# Minibinder substitutions against the methyltransferase RsmD

Target, 16S rRNA (guanine(966)-N(2))-methyltransferase RsmD from Ignavibacteriota: MRIISGEYKGRIITTSVPHGVRPTTDQARETIFNILAGYVEWEEVSVLDLCAGTGALGFEALSRGAKHCDFVELNRTTARQIEETALKFSLESYQYKVHCMDCLDYLRNYQDNNKVMVIFTDPPYLKKLLNRIVSLIDSQSILDEGIVVAEHDAHEVVLPSPNFNKFSSRKFGETIVDFYQYSRID

Starting binder, 63 residues: DEPYSGDEPDTSGLPRAERFAAMLAYFQRRLARNLAAGGSAEVRRDIEVMIRLFRRKLAEALQ

Predicted structure:
Amino acid sequence: MRIISGEYKGRIITTSVPHGVRPTTDQARETIFNILAGYVEWEEVSVLDLCAGTGALGFEALSRGAKHCDFVELNRTTARQIEETALKFSLESYQYKVHCMDCLDYLRNYQDNNKVMVIFTDPPYLKKLLNRIVSLIDSQSILDEGIVVAEHDAHEVVLPSPNFNKFSSRKFGETIVDFYQYSRID
Amino acid sequence: DEPYSGDEPDTSGLPRAERFAAMLAYFQRRLARNLAAGGSAEVRRDIEVMIRLFRRKLAEALQ
Repeated sequence: MRIISGEYKGRIITTSVPHGVRPTTDQARETIFNILAGYVEWEEVSVLDLCAGTGALGFEALSRGAKHCDFVELNRTTARQIEETALKFSLESYQYKVHCMDCLDYLRNYQDNNKVMVIFTDPPYLKKLLNRIVSLIDSQSILDEGIVVAEHDAHEVVLPSPNFNKFSSRKFGETIVDFYQYSRID
Repeated sequence: DEPYSGDEPDTSGLPRAERFAAMLAYFQRRLARNLAAGGSAEVRRDIEVMIRLFRRKLAEALQ
């Protein structure tokens, strides 16, 4: 995989993933970021990449000017690959942090770190975690206003609270990517 | 039925105010289509949230 646009355009994301892992394609990632371009001013944004995998989405956001990205990844080997990619990109310590932990535990223990404005989430489909993730985003005050990009299997039903307002959706094979504006309002 | 597709603008390279104006117009067209088709109230509410958002963003960009 390689970065599509921005400061790190053309740089290789470490791709030594175990067999059976489905990385987001360059084409799908391009479509996601083309959609986000109308909604996100990257230089004003901190990003949370939940279930980060290779970190492709978080690194693309950083390349496009995001101030900071938190990567959350349960698998130790995969989390280390994210660190290695960050070092290859010569990222400064203030630009990223890798959390090798369960994404639900991360959200439950979330401290107010300010200015998370874009969340990417692609949880393992077999665990049906996405509805729990969107519930925790709401209850833990992760966002006041921002965007949630949620990847899920085409057959999974996602039921977020009224604070999530879906403004776009795209299908990539068996995967759906939903785009929500999050606004905490009455 | 996919209410979010169609005439989505390409805002790449546009100045900030022009980008927000294009996005506002896009959601206004989506609202019009939803009303004409008798579309779901839930989808209509999502569109209306985006209209309010882009009205605010445009106003801020024009100050």

The target site comprised helical residues Ile35, Gly38 and Tyr39, loop residue Glu41, and strand residues Glu145, Phe164 through Arg170, and Gln181. The binder met it with an N-terminal loop and two helices. All structures and outcomes here came from computation, with no affinity measured.

Each candidate was made from the best design so far and compared with it. Substituted residues are always the binder's.

## R16H, F27L and L53F

In helix 1, Arg16 formed a salt bridge with target Glu41, and Phe27 lay against target Tyr39 and Phe167. Leu53, in helix 2, contacted target Gln181.

The candidate scored far below the start and had no reliable pose. Histidine's weaker charge and leucine's smaller surface may both have cost contact.

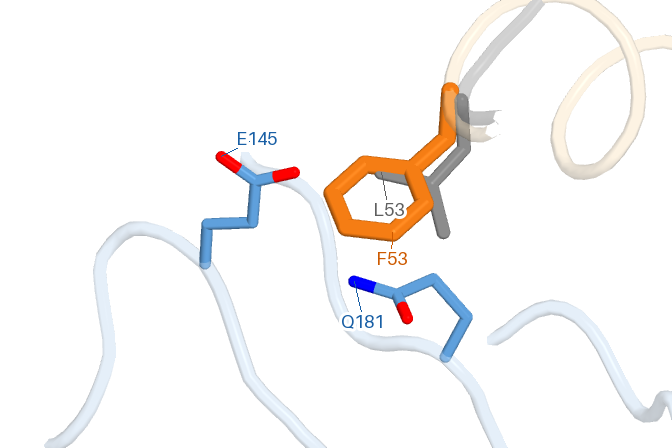
L53F near target Glu145 and Gln181, with the old side chain gray, the new one orange and target residues blue. The close-ups each come from a single predicted structure, whose polar contacts are dashed; the text goes by what most predictions agree on, which may be fewer bonds.

## E2K, D46S and V49F

Loop residue Glu2 grazed target Ser169. In helix 2, Asp46 hydrogen-bonded to target Asn165 and touched Lys166, while Val49 rested on Asn165.

A large predicted loss followed, with placement uncertain. Serine might have fallen short of Asn165, and phenylalanine might have crowded it.

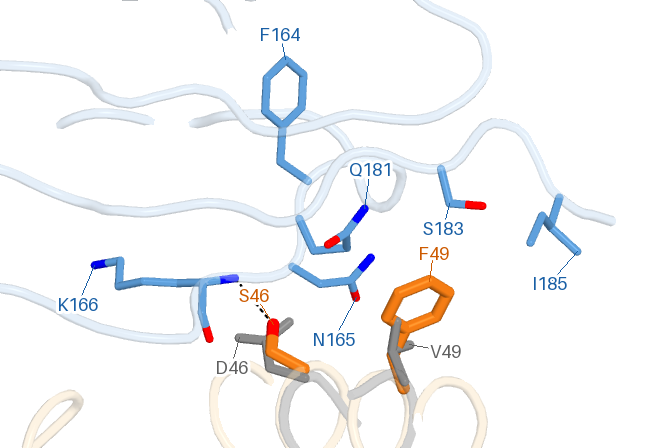
D46S and V49F near target Asn165, Lys166 and Gln181.

## R19T, F20N and L53R

Arg19, in helix 1, paired with target Glu41, which Phe20 only brushed. Leu53 sat against target Gln181.

These substitutions were expected to hurt badly, and no dependable pose emerged. Losing a salt bridge and two hydrophobic side chains was a plausible cause.

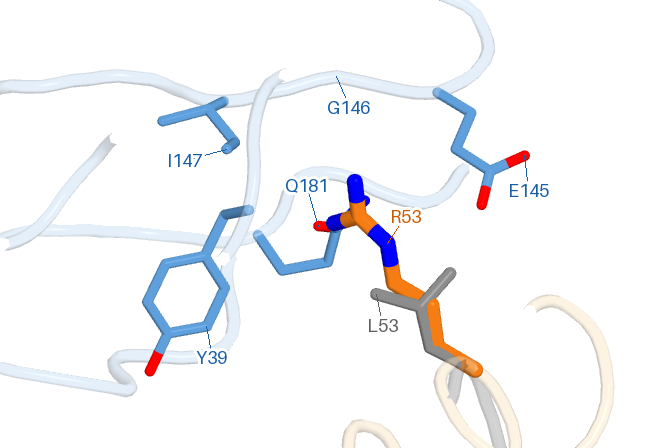
L53R near target Tyr39, Glu145 and Gln181.

## E8K and R16N

Both old residues made salt bridges: Glu8, in the loop, to target Arg170, and Arg16 to target Glu41.

The pair scored far below the start, leaving the binding mode unresolved. Lysine would be expected to repel Arg170, and neutral asparagine could not replace the other charge pair.

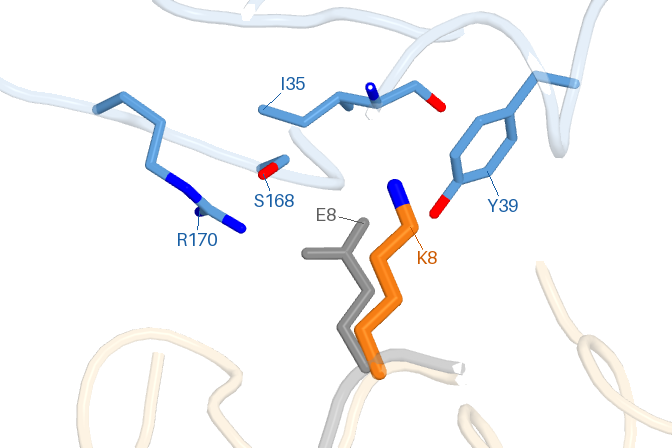
E8K near target Tyr39, Ser168 and Arg170.

## T11N, F27Y and F54I

Loop residue Thr11 skimmed target Ala37 and Gly38. Phe27 and helix 2's Phe54 both leaned on target Tyr39, with Phe27 also reaching Phe167.

The predicted loss was large and the pose uncertain. Adding a hydroxyl and removing a ring may have disturbed the aromatic cluster.

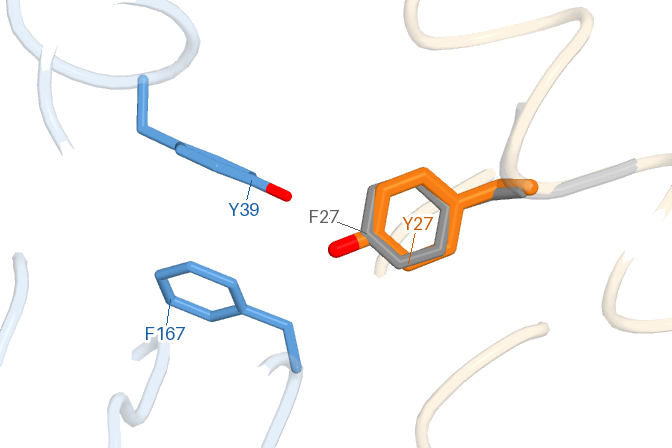
F27Y beside target Tyr39 and Phe167.

## E2N, E8D and N34Q

Glu2 lightly touched target Ser169, and Glu8 paired with target Arg170. Asn34, in helix 1, had no consistent target contact.

This candidate scored above the start and became the best design so far. Asp8 kept the salt bridge, Asn2 still grazed Ser169, and Gln34 stayed off the interface. Binder Tyr4 gained a backbone-to-backbone hydrogen bond with target Ser169, and the backbones of binder Tyr4 and Gly6 bonded to Arg170. The shorter acid may have drawn the loop closer, though no substitution was tested alone.

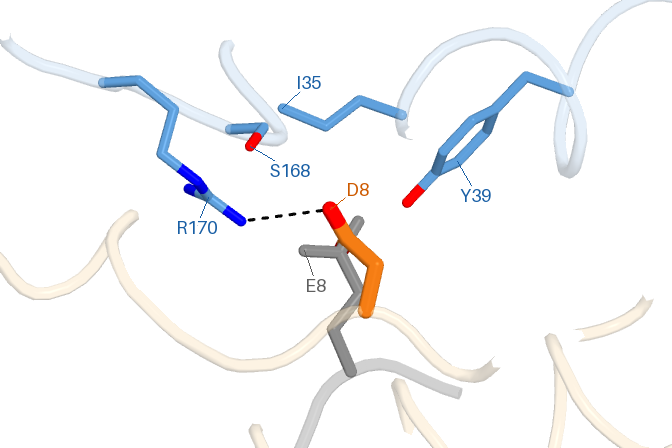
E8D near target Tyr39, Ser168 and Arg170.

## T11V, R19M and R30K

Thr11 brushed target Ala37 and Gly38, and Arg19 paired with target Glu41. Arg30, in helix 1, hydrogen-bonded to the backbone of target Phe167.

The result was a predicted loss. Val11 and Met19 only skimmed Ala37 and Gly38, and Lys30 made little contact with Phe167. The missing salt bridge and hydrogen bond probably accounted for the decline.

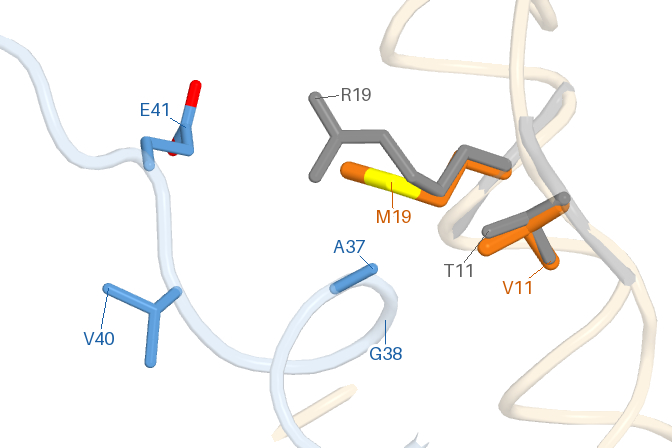
R19M and T11V near target Ala37, Gly38 and Glu41.

## S5P and D8N

Ser5, in the loop, made glancing contact with target Ser169 and Arg170. Asp8 formed a salt bridge with Arg170.

The candidate scored far below the best design so far and could not be placed reliably. Asparagine removed the charge, while proline may have distorted the hydrogen-bonded backbone around binder Tyr4.

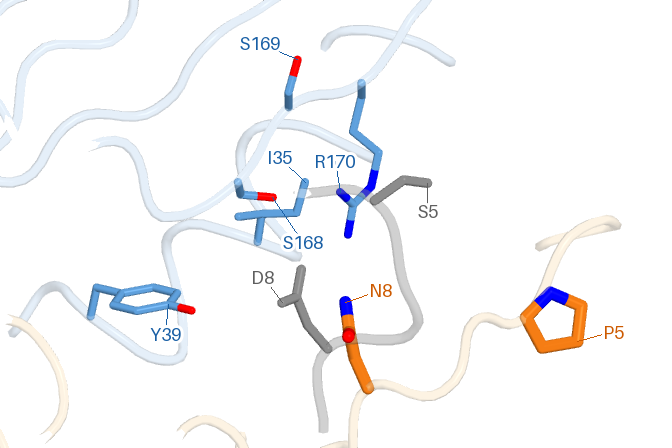
D8N and S5P near target Ser168, Ser169 and Arg170.

## S5E and F54L

Ser5 lay at the fringe of target Ser169 and Arg170, and Phe54 contacted target Tyr39.

The substitutions were expected to hurt greatly, with no trustworthy pose. As with isoleucine earlier, leucine may have been a poor replacement for the ring, although Glu5 could also have contributed.

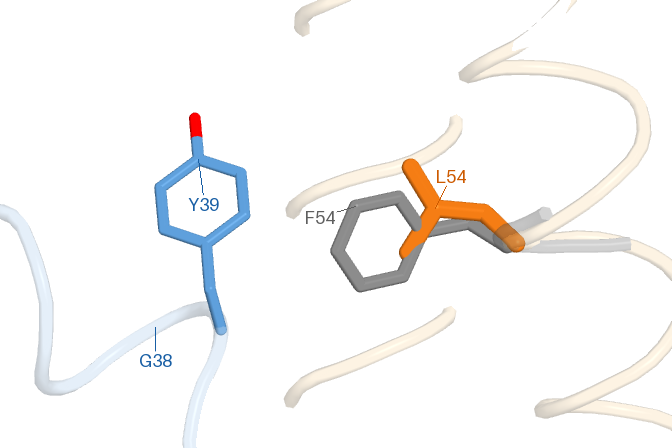
F54L beside target Gly38 and Tyr39.

## D8R and V49L

Asp8 paired with target Arg170, and Val49 touched target Asn165.

A large predicted loss came with an unresolved pose. Arg8 would bring like charges together, as Lys8 would have, and leucine may have been too bulky for Asn165.

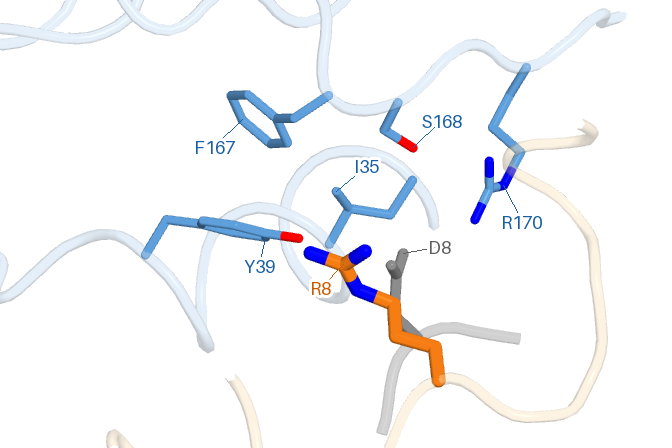
D8R near target Tyr39, Ser168 and Arg170.

## G6D and R29Q

Loop residue Gly6 hydrogen-bonded through its backbone to target Arg170. Arg29, in helix 1, had no lasting target contact.

The pair gave a predicted gain and was carried forward. Asp6 kept the backbone bond, and Gln29 remained away from the target. Binder Asp8 now packed against and hydrogen-bonded to target Tyr39, while binder Met23 lost contact with target Gly38. Extra negative charge near Arg170, or a less flexible loop, may have helped.

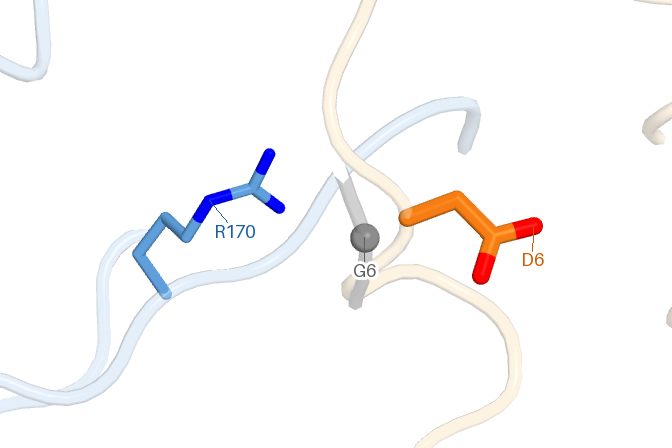
G6D beside target Arg170.

## D8E, Y26F and V49F

Asp8 hydrogen-bonded to and rested on target Tyr39, which helix 1's Tyr26 only grazed. Val49 contacted target Asn165.

This candidate scored far below the best design so far and took a different pose. Glu8 paired with target Arg64 but sat near the like-charged target Glu30. Phe49 met target Ile35, and Phe26 had no consistent partner. Bulk at position 49 may have disfavored the original placement, consistent with both earlier enlargements.

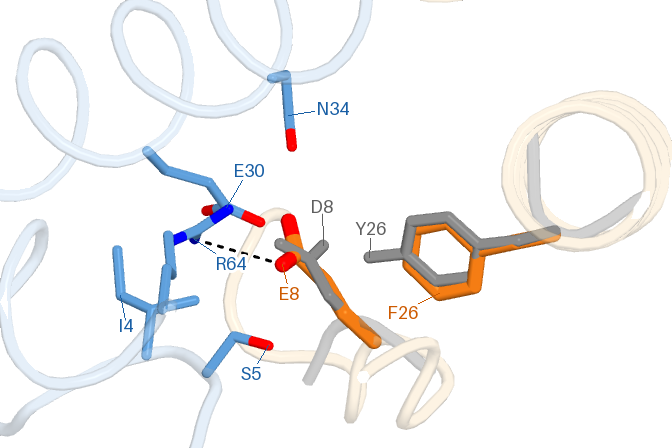
D8E and Y26F, drawn with target Glu30, Asn34 and Arg64.

## R16N, M23L and M50F

Arg16 paired with target Glu41. Met23, in helix 1, touched target Tyr39, and Met50, in helix 2, spanned target Tyr39, Phe167 and Gln181.

The predicted loss was large, and placement was unreliable. Besides the removed charge, stiffer side chains may have fitted around Tyr39 less well than flexible methionines.

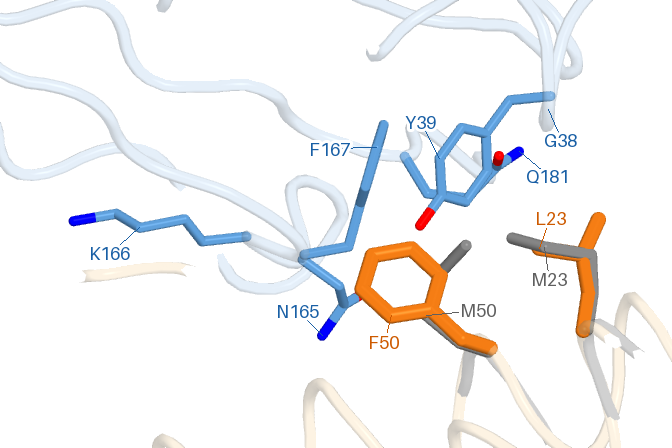
M50F and M23L near target Tyr39, Phe167 and Gln181.

## F20L and F54Y

Phe20 barely reached target Glu41, whereas Phe54 lay against target Tyr39.

These changes were expected to hurt severely and yielded no dependable pose. Tyrosine kept the ring, so aromatic character alone may not have sufficed at position 54. Leu20 might instead have altered the binder's own packing.

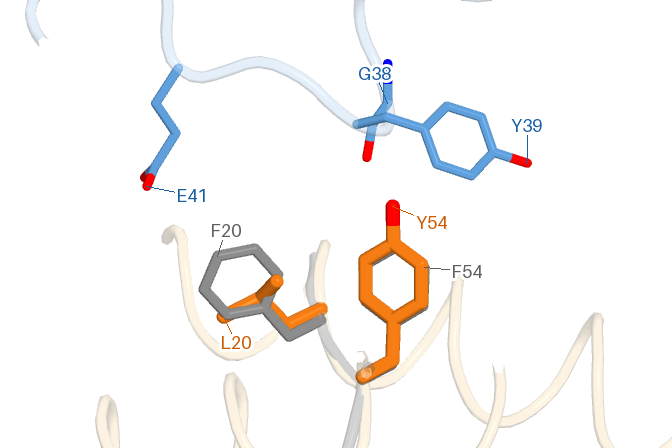
F54Y and F20L near target Gly38, Tyr39 and Glu41.

## Y4F, R45Q and L53R

Tyr4 lay along target Lys166 through Ser169, its backbone bonding to Ser169 and Arg170. In helix 2, Arg45 brushed target Asn165, and Leu53 contacted target Gln181.

The candidate scored far below the best design so far, with an uncertain pose. Phenylalanine could in principle keep the backbone bonds. Arg53, shared with an earlier large loss, was one suspect, though the missing hydroxyl could also have mattered.

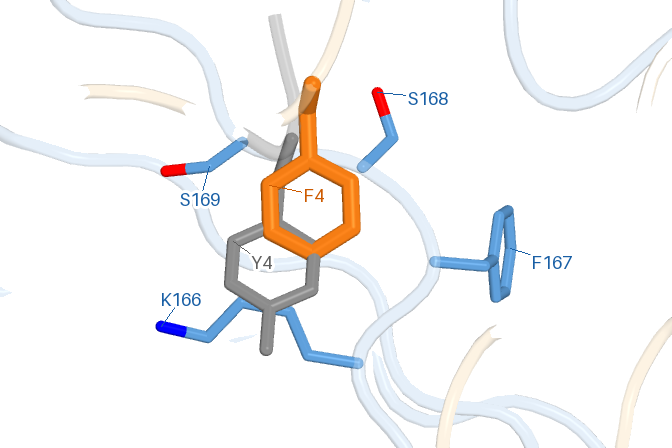
Y4F along target Lys166, Phe167, Ser168 and Ser169.

## D8E and E48R

Asp8 was packed against and hydrogen-bonded to target Tyr39. Glu48, in helix 2, had no steady partner on the target.

The outcome was a predicted loss. Glu8 kept both Tyr39 interactions, touched target Ile35, hydrogen-bonded to target Ser168 and paired with target Arg170. Arg48 stayed off the interface. These contacts did not explain the decline, which either substitution could have caused.

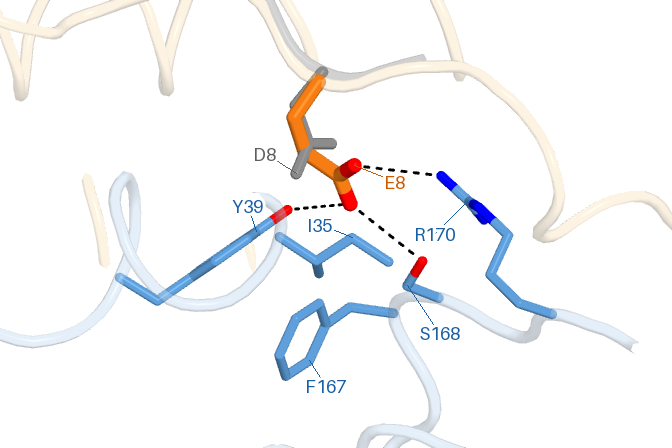
D8E among target Ile35, Tyr39, Ser168 and Arg170.

## The final design and the target's preferences

The best design overall carried E2N, G6D, E8D, R29Q and N34Q: DNPYSDDDPDTSGLPRAERFAAMLAYFQQRLARQLAAGGSAEVRRDIEVMIRLFRRKLAEALQ

It scored far above the start, with a confidently predicted interface in which binder Asn2 also hydrogen-bonded to the backbone of target Ser169.

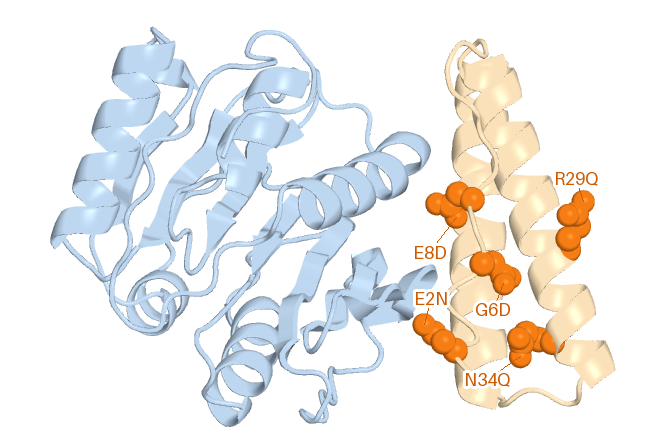
The final complex, with the target pale blue, the binder pale orange and substituted side chains as orange spheres.

The predictions favored a binder loop with Tyr4 along the target strand, backbone hydrogen bonds to target Ser169 and Arg170, and aspartates at positions 6 and 8. They also favored keeping binder Met23, Phe27, Met50 and Phe54 as a hydrophobic cluster around target Tyr39, with compact Val49 against target Asn165 and Leu53 against target Gln181.

Polar contacts framed this cluster: binder Arg16 and Arg19 met target Glu41, binder Arg30 met the target Phe167 backbone, and binder Asp46 met target Asn165. Binder Arg56, never varied, paired with target Glu145.

The predictions argued against neutral or positive residues at position 8, larger ones at 49 and 53, replacing the interface arginines, and even conservative swaps in the cluster. Because substitutions always came in groups, each single-position preference remained an inference.